Mutating a minibinder against a helix-turn-helix transcriptional regulator

The target is a helix-turn-helix transcriptional regulator from Rhodospirillales, possibly a single domain of it.

Target sequence: MQPQEVKAWRERHGWSQKEAAAALGIGKSTLESYERGYRSEDKRPVVVPKTIRLAMAALDMGVTDYKPPKMP

Starting binder: MKVKKYSKKEKEKIVEEFKNDMVEAADNEDPEGFSPPAIDIIFSAMFQLAGLEGFKKHVKKLIELAAEKNPEIGAIFLKEFKKYLEENQ

In silico complex, binder last:
Amino acid sequence: MQPQEVKAWRERHGWSQKEAAAALGIGKSTLESYERGYRSEDKRPVVVPKTIRLAMAALDMGVTDYKPPKMP
Amino acid sequence: MKVKKYSKKEKEKIVEEFKNDMVEAADNEDPEGFSPPAIDIIFSAMFQLAGLEGFKKHVKKLIELAAEKNPEIGAIFLKEFKKYLEENQ
């Protein structure tokens, strides 16, 4: 999954990076690295895990965790 | 956000695809990549599409196949499965 695809996914939902990270249950810095394509500390390429890609697909279908978070 | 209306055939295909993709992930990825919140989101999708009994059937098979690829990942899925069932009676 390419960095620009992660950003496009977040923008389709109308989410900030903080909101998208909360929806996936990951840290904001982790989401930022997915959108950048590399880890800032060592410049290594970042691979979006399959489970994260599947969770993103599930969220696109309009499913959320069992009790979806309320977002401002 | 709402679950899109799907035919019975489409629902079965989607749930099977989630299961197969999770098994593939167990073959190709390290245990550290299996975030419990992400698993719960995927399980929620499978539950909404397949109902309680279909969810149990597919996830039990997922756990079995994932454990064959990596016992540690199978254990992660089993733990999340038990937790999900307790919370979603």

Every structure and outcome here is a computed prediction, and none has been tested by experiment.

Step 1. M1L/F18D/A38K comes out far behind the starting binder in the prediction. In the parent sequence, Met1 grazes the target's Gly62, Phe18 in helix 1 lies against its Leu54, Ala58 and Met61, and Ala38 in helix 2 meets its Thr51. The variant cannot be placed reliably on the target. Putting charges at two nonpolar contact sites is the likely trouble.

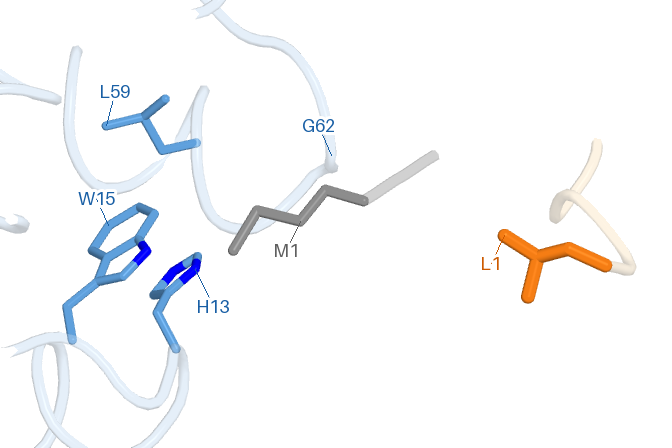
M1L near the target's Trp15, Leu59 and Gly62, overlaid on the parent pose, with the old side chain gray, the new one orange and target residues blue. In every panel, a dashed line is a polar contact in that particular model; the text follows the consensus of the predictions, so the two can differ.

Step 2. V3K/I41Q is predicted to bind much more weakly. Binder position 3 makes no lasting contact either way, but Ile41 in helix 2 rests on the target's Leu24, Ala55 and Leu59. Gln41 keeps Ala55 and hydrogen-bonds to the Ala23 backbone, losing both leucines, while the binder's Leu49 picks up target Val63. A polar amide is probably a poor trade for that hydrophobic packing.

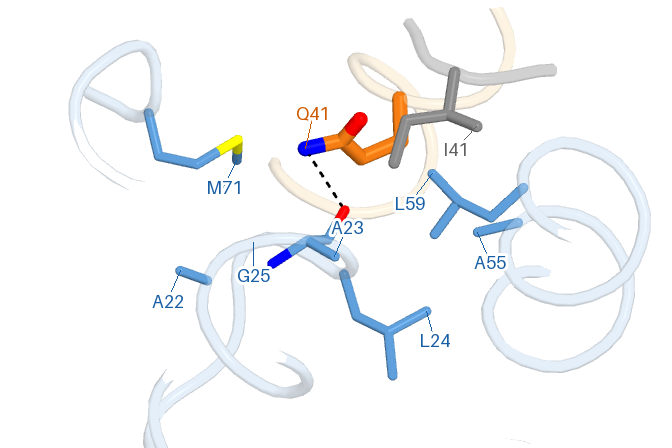
I41Q among the target's Ala23, Leu24, Ala55 and Leu59.

Step 3. With E29A/A38K, the prediction falls far behind. The binder's Glu29, in a loop, lies against the target's Pro49 and Lys50 and hydrogen-bonds to the Lys50 backbone. Alanine cannot make a side-chain hydrogen bond, but Lys38 is present again, so the lack of a credible complex could reflect either mutation.

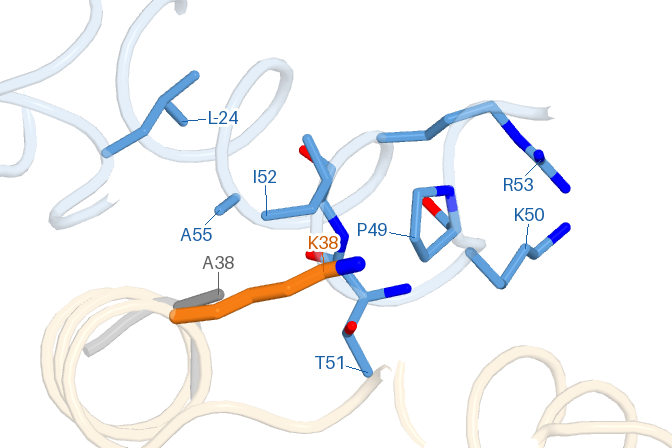
A38K near the target's Leu24, Thr51 and Ala55, overlaid on the parent pose.

Step 4. A38K alone is predicted to bind far more weakly. The binder's Ala38 contact with target Thr51 gives way to an uncertain placement, suggesting that a long, charged side chain does not fit where a methyl group did. This mutation could account for steps 1 and 3, which therefore say little about its companions.

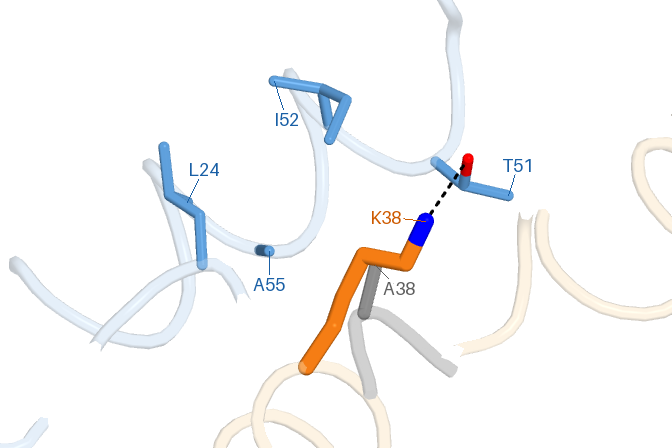
A38K beside the target's Leu24, Thr51, Ile52 and Ala55.

Step 5. K2M/F18I comes out behind in the prediction. Met2 settles against the target's Met61, which Lys2 only brushed. Ile18, however, holds none of the ring's contacts with target Leu54, Ala58 and Met61, and the binder's Leu49 loses Met61 too. Isoleucine is hydrophobic but may lack the reach of phenylalanine.

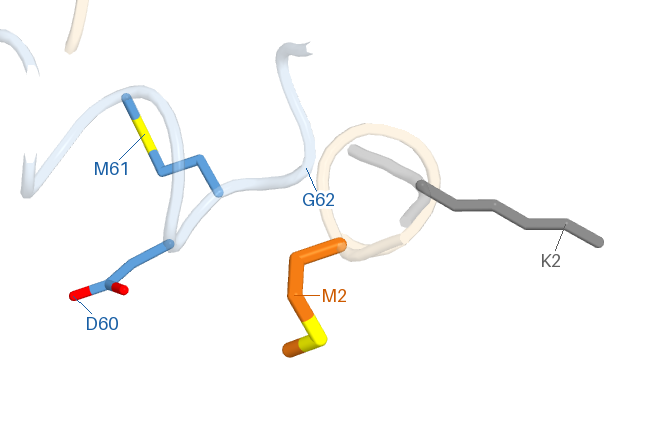
K2M next to the target's Asp60, Met61 and Gly62.

Step 6. Predicted binding is much weaker for E24I/G33L/I41D, which finds no dependable position on the target. In the parent sequence, Glu24 forms a salt bridge with target Lys50, and the Gly33 backbone hydrogen-bonds to target Thr51. The mutations remove that charge pair, add bulk to the loop and put a carboxylate at the hydrophobic Ile41 site. Any of these could be costly.

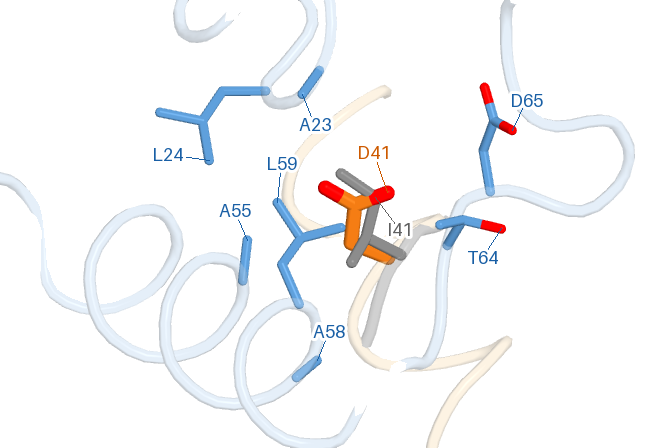
I41D near the target's Leu24, Ala55 and Leu59, overlaid on the parent pose.

Step 7. K2V/N88D comes out about level in the prediction. Val2 makes firmer contact with target Met61 than lysine did, and the binder's Asp40 gains target Tyr66. Position 88, in helix 4, has no persistent contact in either form. The added contacts bring no evident benefit, and the parent sequence stays.

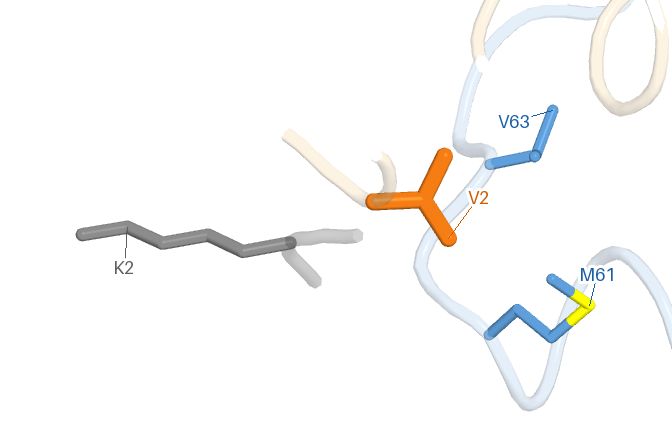
K2V by the target's Met61 and Val63, with the parent binder overlaid on the new pose.

Step 8. S35E/I41V/A45V is predicted to bind more weakly, and the binder shifts. Val45 makes fuller contact than alanine, meeting the target's Ala58, Met61 and Val63, but Val41 trades Leu24, Ala55 and Leu59 for Leu54. Glu35 loses serine's light touch on target Gly25 and Thr51. The binder's N-terminus gains contacts while its Phe18 and Asp21 lose some. Redistributing bulk along helix 2 may have unseated helix 1.

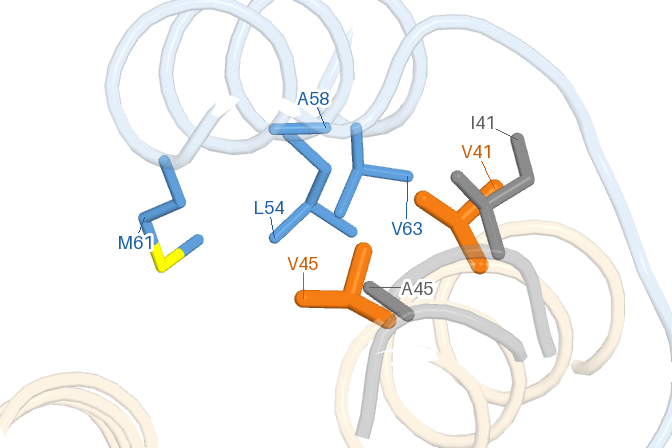
I41V and A45V against the target's Leu54, Ala58, Met61 and Val63, with the parent binder overlaid on the new pose.

Step 9. M1E/I14W/L49F leaves predicted binding essentially unchanged. Glu1 gives up a marginal contact with target Gly62, while Trp14 and Phe49 lie against target Met61 just as isoleucine and leucine did. This edge seems to accept larger hydrophobic residues without rewarding them, and the mutations are not kept.

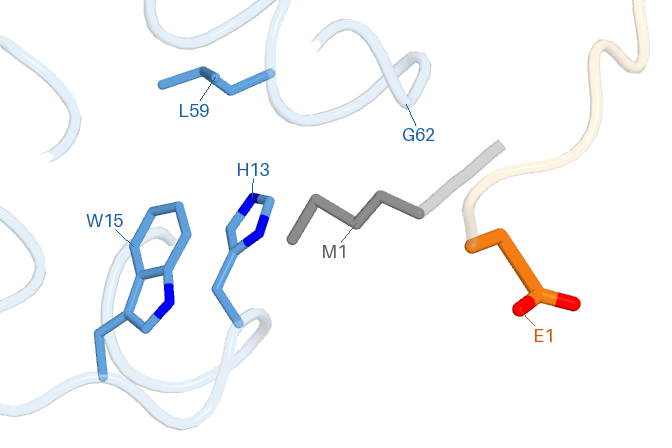
M1E near the target's His13, Trp15, Leu59 and Gly62.

Step 10. A25Y/E29F/G33M lands far behind in the prediction. The binder's Ala25, Glu29 and Gly33 sit along the target's Pro49, Lys50 and Thr51, with the latter two binder residues supplying hydrogen bonds. The variant has no well-defined docking, plausibly because large side chains crowd this stretch and phenylalanine cannot replace glutamate's polar interaction.

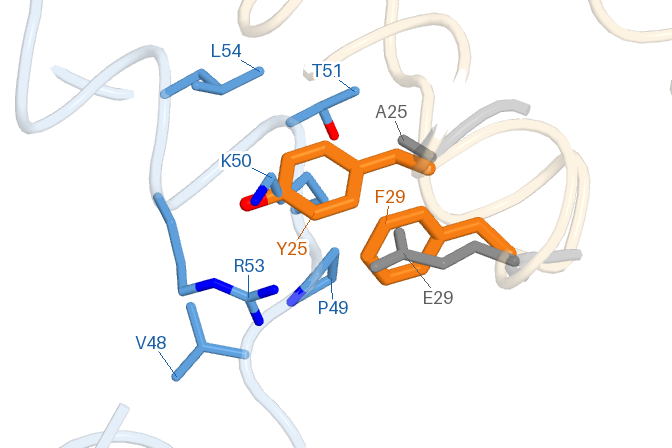
A25Y and E29F around the target's Pro49, Lys50 and Thr51, overlaid on the parent pose.

Step 11. D21Y/E24R/I42G is predicted to bind far more weakly. In the parent sequence, Asp21 and Glu24 both meet target Lys50, and Ile42 covers target Thr51, Leu54 and Ala55. Arginine would face a like charge, tyrosine removes another acid, and glycine both strips away packing and tends to destabilize a helix. With no trustworthy complex, these effects cannot be separated.

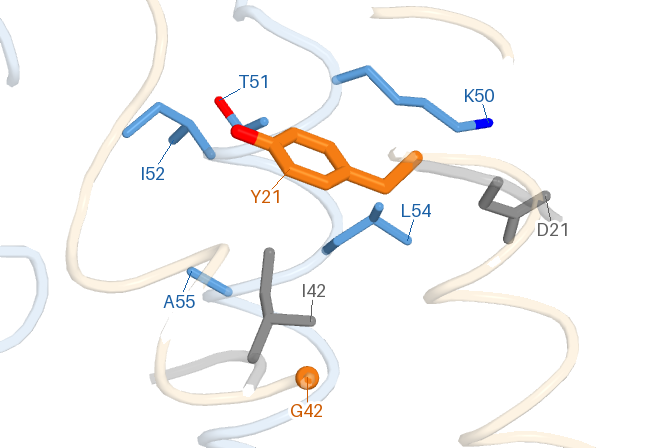
I42G and D21Y near the target's Lys50, Thr51, Leu54 and Ala55, overlaid on the parent pose.

Step 12. D21S/E29Q also comes out far behind in the prediction, with its placement unresolved. The binder's Asp21 had touched target Lys50 and Leu54, and its Glu29 had bonded to the Lys50 backbone. Both replacements are polar but neutral, which suggests that negative charge around this lysine matters.

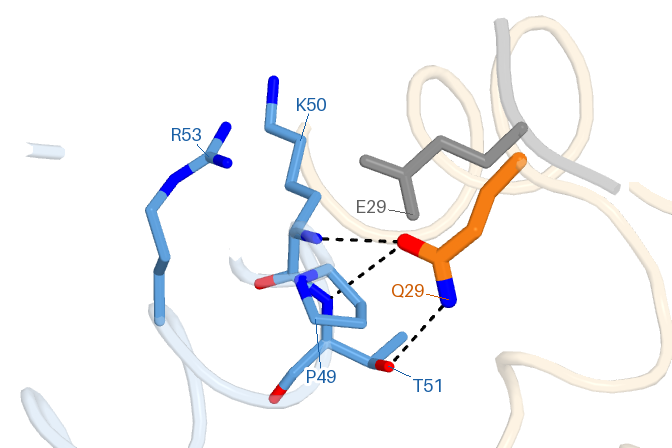
E29Q beside the target's Pro49, Lys50, Thr51 and Arg53.

Step 13. V3I is predicted to bind more tightly. Val3, in the binder's N-terminal loop, had no stable contact, whereas Ile3 reaches the target's Met61. One extra carbon apparently closes the gap while preserving the branched, hydrophobic character. This variant becomes the parent sequence.

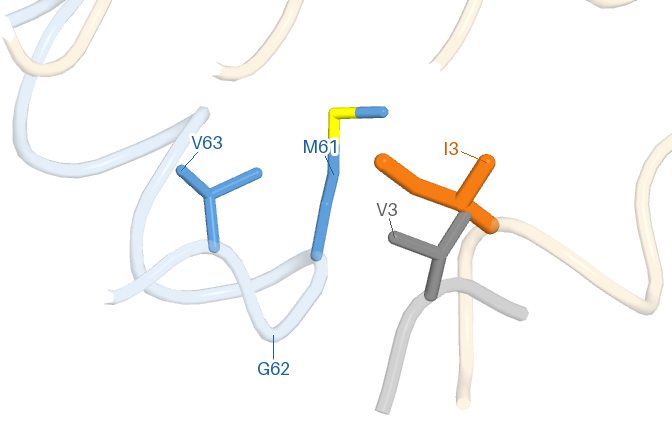
V3I alongside the target's Met61, Gly62 and Val63.

Step 14. For M22Q/E24L, the prediction drops far behind the new parent sequence. There, the binder's Met22 and Glu24 only skim target Leu54 and Lys50, respectively, so direct contacts hardly explain why the variant no longer docks convincingly. Losing an acid near the lysine, or disturbing the binder's own packing, may be responsible.

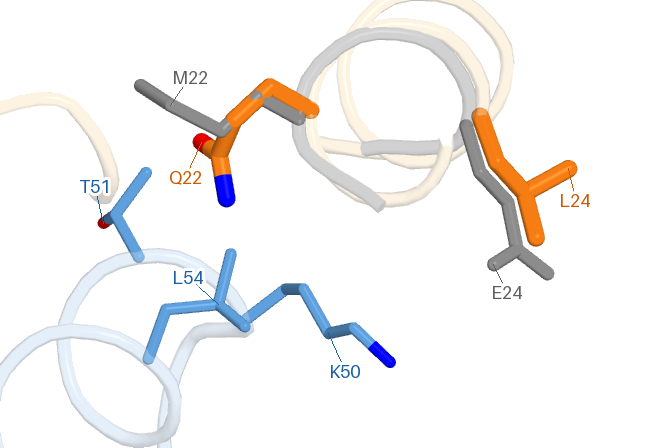
M22Q and E24L near the target's Lys50, Thr51 and Leu54, overlaid on the parent pose.

Step 15. P37K/I42V/L49M comes out ahead in the prediction. Pro37, early in helix 2, touched only target Gly25, while Lys37 stretches across Ala23, Leu24 and Gly25. Val42 keeps target Leu54 and Ala55 but releases Thr51, and Met49 stays on Met61. The binder's Ser35 now hydrogen-bonds to the target's Leu24 and Gly25 backbone, which may outweigh Ile14 losing target Met61 and Phe18 losing Ala58 and Met61. No single mutation can be credited, and all three are carried forward.

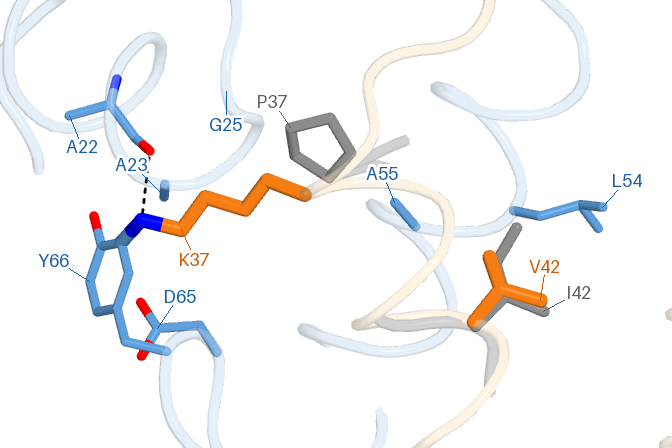
P37K and I42V with the target's Ala23, Gly25, Leu54 and Ala55.

Step 16. E29Q/K60R is predicted to bind more weakly. Binder position 60, in helix 3, stays clear of the target. Gln29 keeps target Pro49 and the Lys50 backbone bond and adds hydrogen bonds to Thr51, but no longer lies against Lys50. As in step 12, the acid's charge may be worth more than the amide's bonding, though E29Q is not isolated in either.

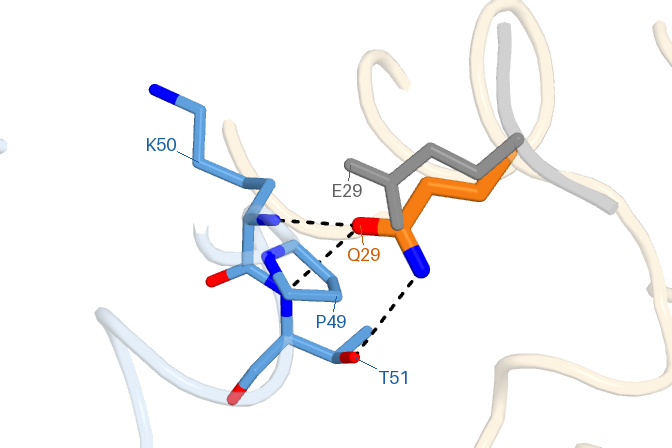
E29Q at the target's Pro49, Lys50 and Thr51.

Step 17. I3P/S35T/K37N falls well behind in the prediction, by a large margin. Ile3 had both touched target Met61 and made a backbone hydrogen bond with it; proline, which lacks an amide hydrogen, does neither. Thr35 loses serine's bonds to the target's Leu24 and Gly25 backbone and merely grazes Ile52. The shorter Asn37 bonds to Gly25 but relinquishes Ala23 and Leu24. The binder's Ile14 and Phe18 recover their old contacts, which apparently cannot offset these and other losses.

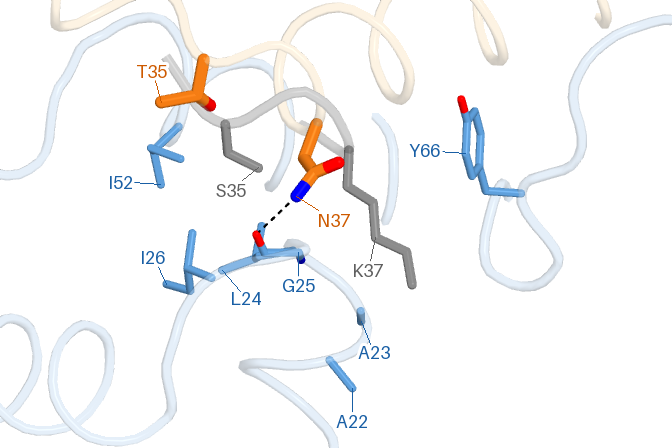
K37N and S35T near the target's Ala23, Leu24, Gly25 and Ile52.

Step 18. Tighter binding is predicted for G33Q/F77Y. Gln33 rests on the target's Pro49, which glycine only brushed, and Tyr77 in helix 4 just reaches target Thr51, where phenylalanine had no regular contact. The binder's Met22 loses target Thr51 and Leu54. Better coverage of the proline is a plausible reason, although tyrosine could also contribute. Both mutations join the parent sequence.

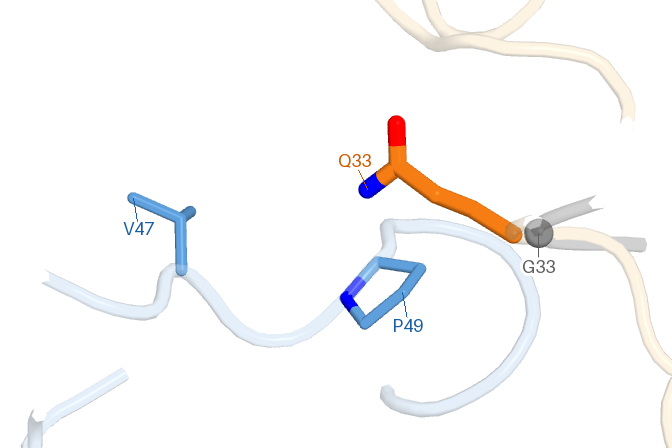
G33Q next to the target's Val47 and Pro49.

Step 19. K2L comes out behind in the prediction. The binder's Lys2 lightly touched target Asp60, Met61 and Gly62, while Leu2 lies against Met61 and forms a backbone hydrogen bond with it. The contacts do not explain the setback, although methionine and valine here also reached Met61 without their variants improving. Lysine stays.

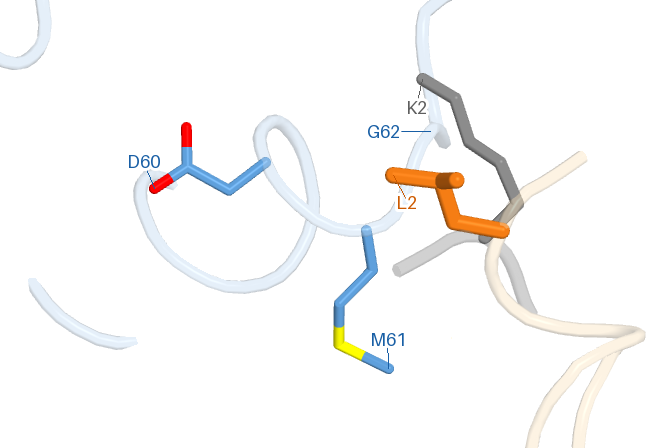
K2L beside the target's Asp60, Met61 and Gly62.

The best design overall is that of step 18, carrying V3I/G33Q/P37K/I42V/L49M/F77Y. It comes out far ahead of the starting binder in the prediction, with a confidently modelled interface.

Final binder: MKIKKYSKKEKEKIVEEFKNDMVEAADNEDPEQFSPKAIDIVFSAMFQMAGLEGFKKHVKKLIELAAEKNPEIGAIYLKEFKKYLEENQ

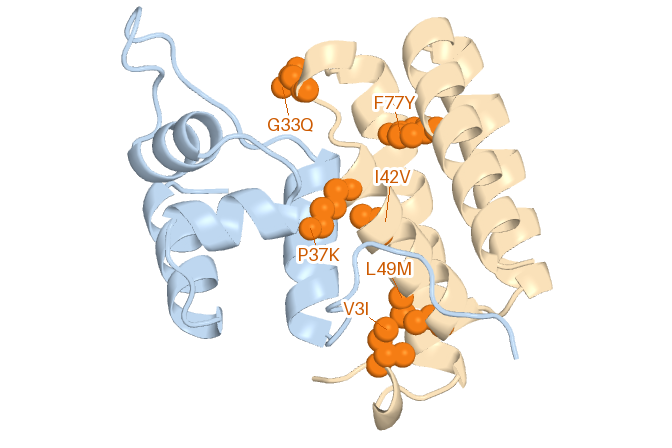
The final complex, with the target pale blue, the binder pale orange and side chains that differ from the start as orange spheres.

The predictions favor a hydrophobic center over the target's Leu54, Ala55 and Leu59, supplied by the binder's Phe18, Ile41 and Val42. Target Met61 suits nonpolar partners, here Ile3, Tyr6 and Met49, with the gain at position 3 the only one shown in isolation. In the final model, the binder's Phe47, Leu52, Tyr84 and Asn88 also cover the target's Pro68, Pro69 and Met71, though no step isolates their value.

Around that center, the predictions favor acids at binder positions 21, 24 and 29 near target Lys50, small residues at 25 and 38, and Gln33 on target Pro49. Ser35 and a long Lys37 suit the exposed backbone from target Ala22 to Gly25. The clearest thing to avoid is lysine at binder position 38. Evidence from combined mutations also argues against polar residues at 41, removing the ring at 18 or the acids near Lys50, and proline at 3. Extra hydrophobic contact at position 2 brings no predicted gain.